# Mutating a helical minibinder against a THAP4-like beta-barrel

An arginine on a target loop is the landmark of this site, touched by both helices of the starting 65-residue minibinder. The target is a THAP4-like heme-binding beta-barrel domain-containing protein from Pseudomonadota, possibly just one domain of it.

Target sequence: MTEQLDAIDFGPLTGLIGTWVGDKGVDRAPEPDGEERSPFYEILTFSAADDVDNAEEQELVALQYRQLVSRKSNDKIFHDESGYWIWEDDNQLLMNSFAIPRGLALTAGGSVKEENGALVLSVTAGNAEWPVAQSPFLQEKARTVSFERTFTLEGDVLRYQQKTVLEIYGRTFEHTDVSTLTRQAAE

Starting binder: SMTDREQDQEFRERFYEAEAIIEQREAEIAELEESGAVSPEELQALKDRLEAYEQRAADHMASFL

That arginine, target R102, meets binder Q7, D8 and F11 on helix 1, plus F64 and L65 at the C-terminal end. All structures and binding changes here are computed, not measured. Each round mutates the current lead, the best design so far.

## Round 1: E6L

Modeling suggests that the binder retains its affinity with E6L. On helix 1, leucine still rests against target K76, and the lost backbone hydrogen bond to it seems dispensable. The starting design remains the lead.

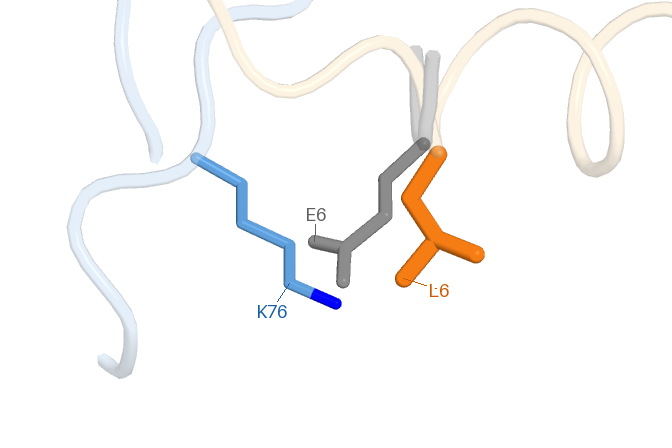
E6L beside target K76, with the old side chain gray, the new one orange and target residues blue. Throughout, dashed lines are the polar contacts of just the one model drawn; only those that persist from model to model count as bonds in the text.

## Round 2: A58T

For A58T, predicted affinity holds steady. This helix 2 alanine touches target F173, and the larger threonine also reaches I168, to no evident benefit. Alanine stays.

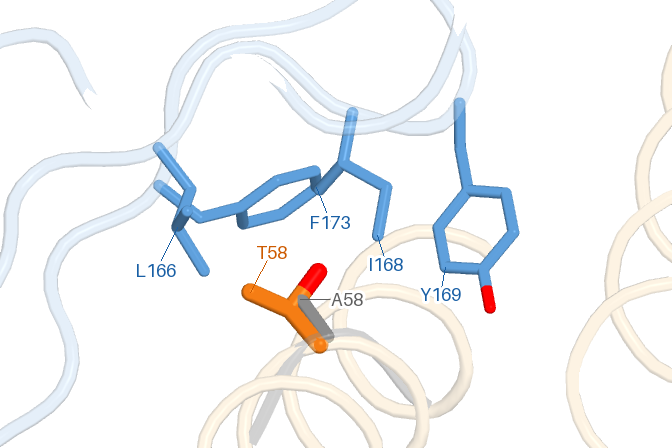
A58T with target L166, I168, Y169 and F173.

## Round 3: H60Y

With H60Y, binding rises, per the model. The helix 2 histidine lies against target A29 and P30 and hydrogen-bonds to D27. Tyrosine contacts all of these and hydrogen-bonds to target R71, so its longer reach probably spans this patch better. H60Y joins the lead.

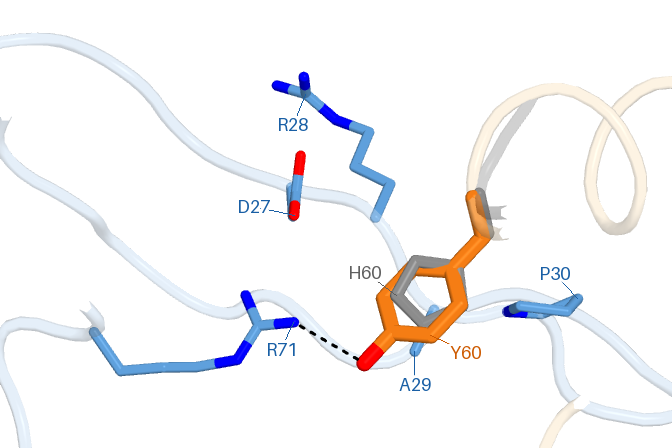
H60Y with target D27, R28, A29, P30 and R71.

## Round 4: Y53I+R56I+D59T+A62V

Under Y53I+R56I+D59T+A62V, predicted binding deteriorates sharply. In the lead, binder Y53 covers target P30 to P32, R56 hydrogen-bonds to the target G34 backbone, and D59 and A62 meet target H175. The variant cannot be placed reliably and is dropped. Every new residue is beta-branched, which may destabilize helix 2, but none can be blamed individually.

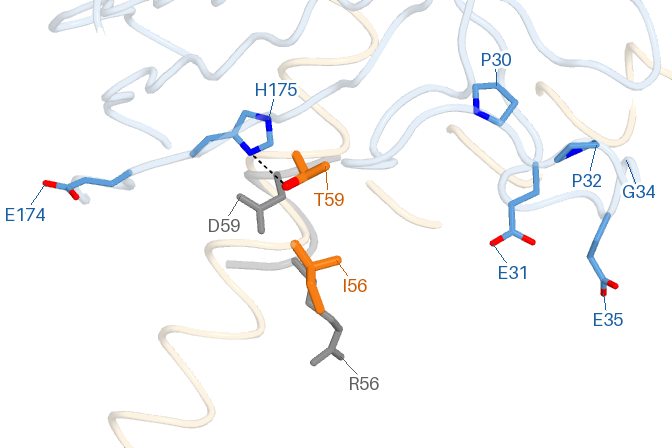
R56I and D59T with target P30 to P32, G34, E35, E174 and H175.

## Round 5: E54W+Q55L+R56Q

Computed binding of E54W+Q55L+R56Q parallels the current lead, which stays. On helix 2, W54 trades a salt bridge with target R171 for broader packing and a hydrogen bond to the target Y169 backbone. Binder L55 keeps target F173 but loses the hydrogen bond to E174, while binder Q56 makes no lasting contact. Gains and losses may cancel.

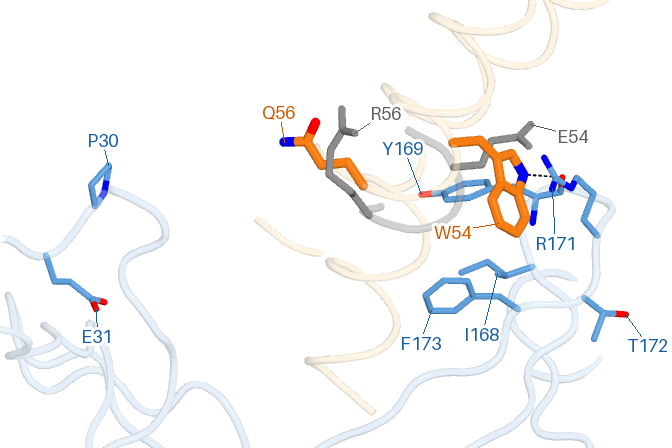
E54W and R56Q with target P30, E31, Y169, R171 and F173.

## Round 6: Q7E+D8Q+F11E+A57W

The binder bearing Q7E+D8Q+F11E+A57W is predicted to fall far behind the current lead and is discarded. No trustworthy binding mode emerges, so only the old contacts offer clues. Binder Q7 sits on target I77 and F78, D8 pairs with target R102, and F11 leans on that arginine. Replacing the ring with a charge could hurt, as could forcing tryptophan into the space where binder A57 meets target Y169.

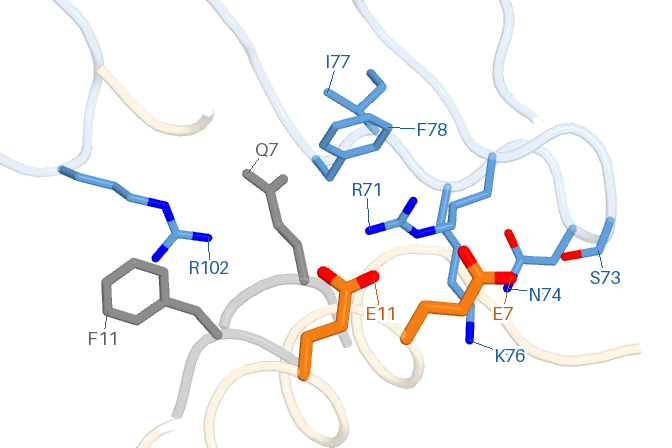
Q7E and F11E laid onto the earlier design's pose, near target R71, K76, I77, F78 and R102.

## Round 7: Y16D+Y53F+Q55R

Modeling suggests that Y16D+Y53F+Q55R gains affinity, and all three mutations carry forward. On helix 1, Y16 only grazes target F137, and aspartate makes no consistent contact. Binder F53 covers target P30 to P32 as tyrosine did, and R55 stays on target F173 without the hydrogen bond to E174. These contacts hardly explain the gain, though new hydrogen bonds from the binder's F64 backbone to target H79 and R102 may contribute.

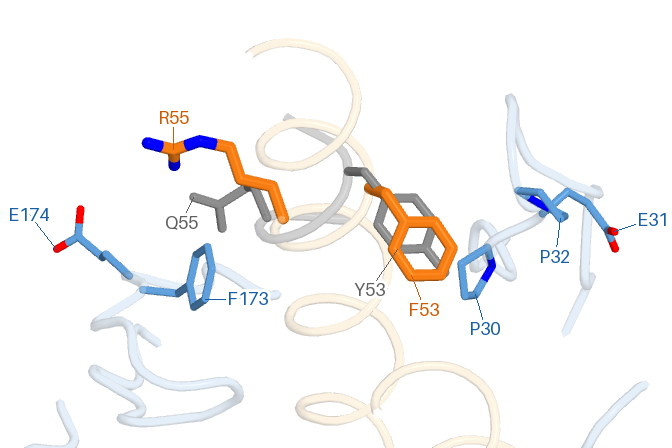
Y53F and Q55R with target P30, E31, P32, F173 and E174.

## Round 8: L65A

For L65A, computed affinity declines. The binder's terminal leucine nestles against target I100 and R102, which alanine only brushes. Lost nonpolar packing is the likely cost, and the binder's D8 salt bridge to target R102 also disappears. Leucine stays.

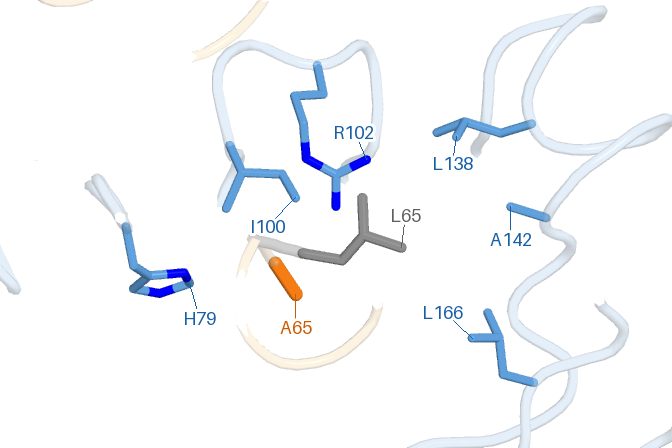
L65A with target H79, I100, R102 and L138.

## Round 9: E6R+F11G+R56Q

With E6R+F11G+R56Q, modeled binding drops steeply, so the lead is unchanged. The binder shifts position, and its R6 backbone hydrogen-bonds to that of target I77. G11 loses target R102, and Q56 loses the hydrogen bonds to the target E31 and G34 backbones. F11G is a reasonable but unproven suspect, since glycine removes the ring and tends to weaken helices.

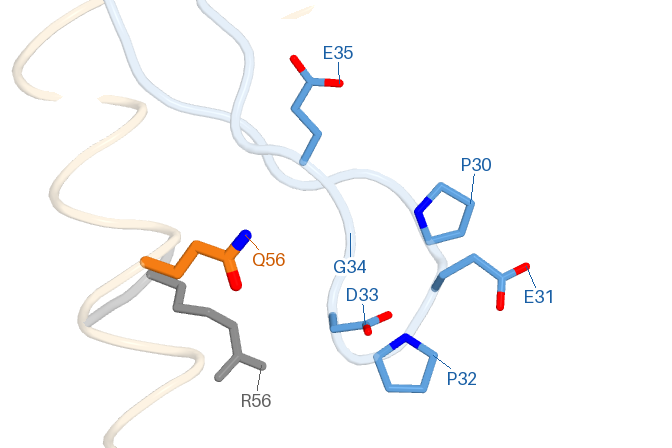
R56Q beside target residues P30 through E35.

## Round 10: A18M+R56E+F64I

Under A18M+R56E+F64I, predicted binding deteriorates, and the set is dropped. Binder M18 reaches target P30 as well as Y169. E56 gives up arginine's hydrogen bonds and brings negative charge near an acidic target loop. Binder I64 keeps target F78 but loses packing against R102 and a backbone hydrogen bond to H79. Either of the latter mutations could be responsible.

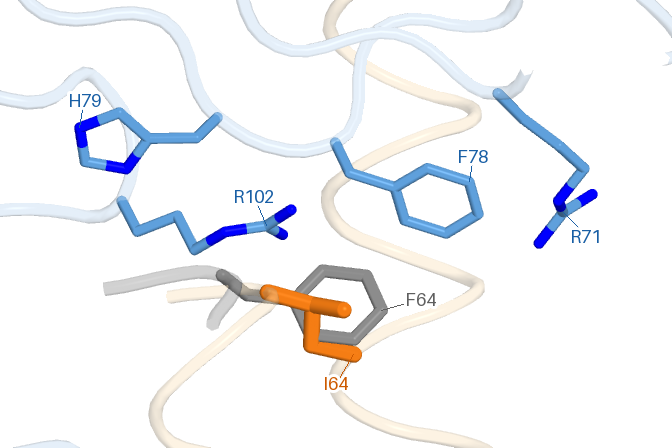
F64I with target R71, F78, H79 and R102.

## Round 11: E54V

The E54V variant's computed binding matches the current lead. Valine touches target Y169 and R171 but leaves F173 and cannot form glutamate's salt bridge. Binder E26 pairs with target R171 instead, perhaps compensating. The mutation is not kept.

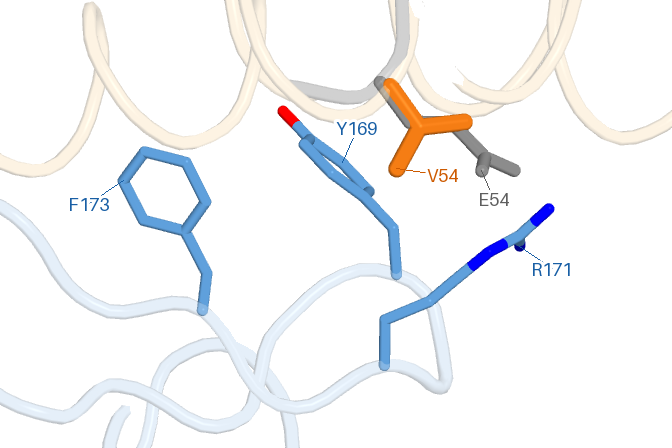
E54V with target Y169, R171 and F173.

## Round 12: R49Y

The binder bearing R49Y is expected to perform like the current lead. On helix 2, arginine skims target D33, while tyrosine contacts it more fully. A ring probably gains little against this charged loop residue, and arginine stays.

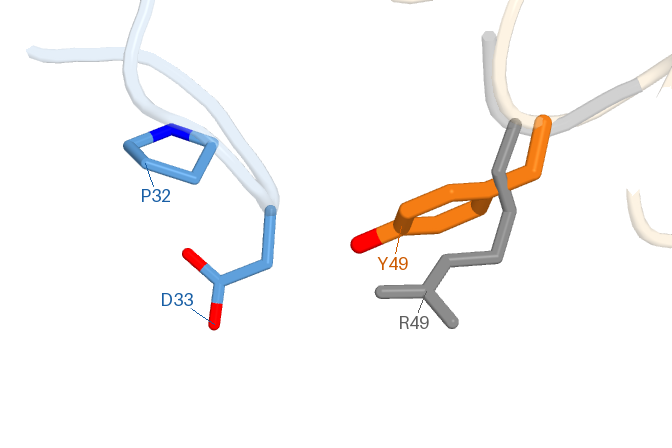
R49Y with target P32 and D33.

## Round 13: Q7M+F11Y+F15Y+F64M

Modeling suggests higher affinity for Q7M+F11Y+F15Y+F64M, which becomes the current lead. Along helix 1, M7 adds packing against target D80 and R102, Y11 extends from target R102 to F137 and L138, and Y15 adds target F137. Binder M64 still lies against target F78 and R102. Broader packing plausibly outweighs the salt bridges lost by binder D8 and E19, although no single mutation can take the credit.

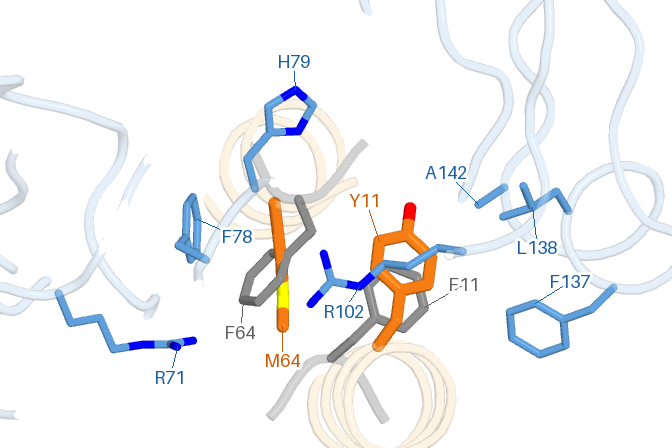
F64M and F11Y with target F78, H79, R102, F137 and L138.

## Round 14: R12M

For R12M, predicted affinity declines sharply. Both side chains touch target F137 from helix 1, so the local contact does not explain it. Elsewhere, binder M7 loses target R102, Y11 loses target F137, and R5 picks up target Y41, S70 and D75, suggesting that helix 1 sits differently. Arginine is retained.

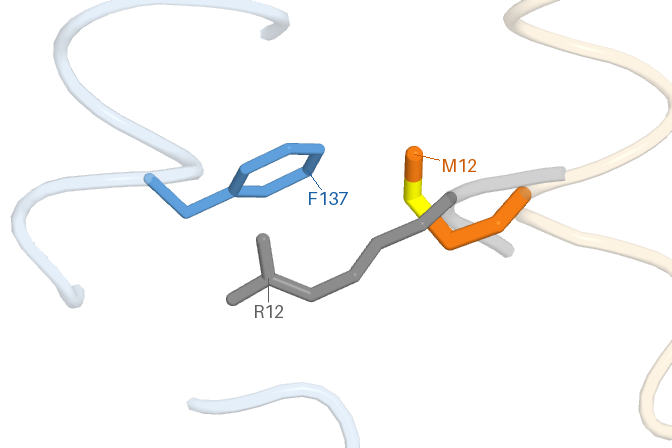
R12M beside target F137.

## Round 15: E54A

With E54A, binding rises in the model, and the mutation is kept. Alanine gives up the salt bridge but fits against target R171 and F173. Binder E26 now pairs with target R171, and binder R25 with target D33. Valine also brought in E26 without a gain, so that pairing alone seems insufficient. Alanine's small size and helix preference may seat helix 2 better.

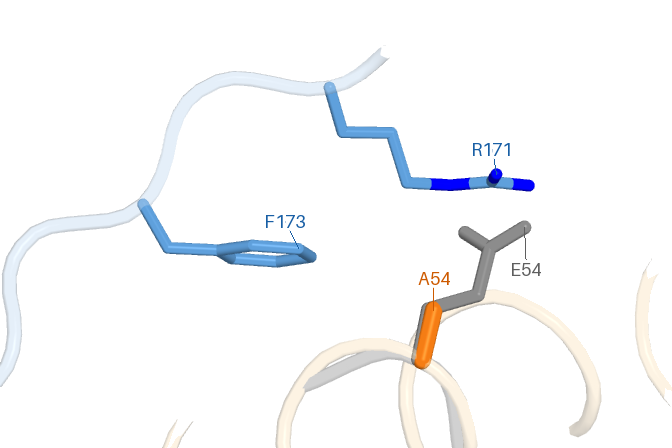
E54A with target R171 and F173.

## Round 16: A18F

Under A18F, predicted binding holds steady. From helix 1, phenylalanine keeps target Y169 and reaches P30, but binder R25, F53 and R56 lose contacts along target E31 to D33. The exchange appears even, and alanine stays.

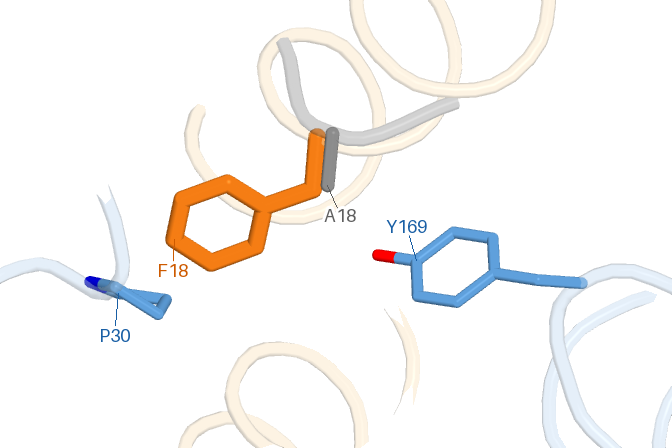
A18F with target P30 and Y169.

## The final design

The overall best is the round 15 design, Q7M+F11Y+F15Y+Y16D+Y53F+E54A+Q55R+H60Y+F64M. It is predicted to bind far better than the start, with a confidently modeled interface.

Final sequence: SMTDREMDQEYRERYDEAEAIIEQREAEIAELEESGAVSPEELQALKDRLEAFARRAADYMASML

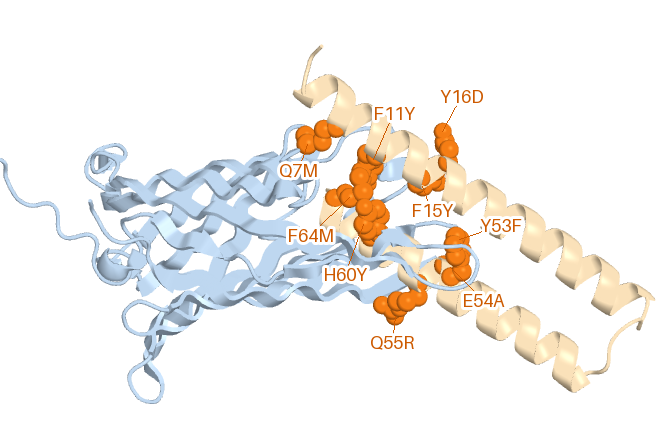
The final complex, with the target pale blue, the binder pale orange and side chains that differ from the start as orange spheres.

## What this target wants

The predictions favor substantial nonpolar or aromatic side chains around target R102: binder M7, Y11, M64 and L65, of which only L65 is tested alone. Binder Y15 extends that surface across target F137, K141, I168 and Y169.

On helix 2, they favor tyrosine at 60 to reach target R71, alanine at 54 against target R171 and F173, and probably an aromatic at 53 beside target P32. Charged partners in the final model include binder E26 for target R171 and binder R25 for target D33.

The predictions argue against shortening binder L65 to alanine or swapping R12 for methionine. Less certainly, because the mutations come in groups, they disfavor glycine or glutamate at 11, glutamate at 56, and several beta-branched residues together in helix 2. Extra contact from binder positions 18, 49 or 58 brings no predicted gain by itself.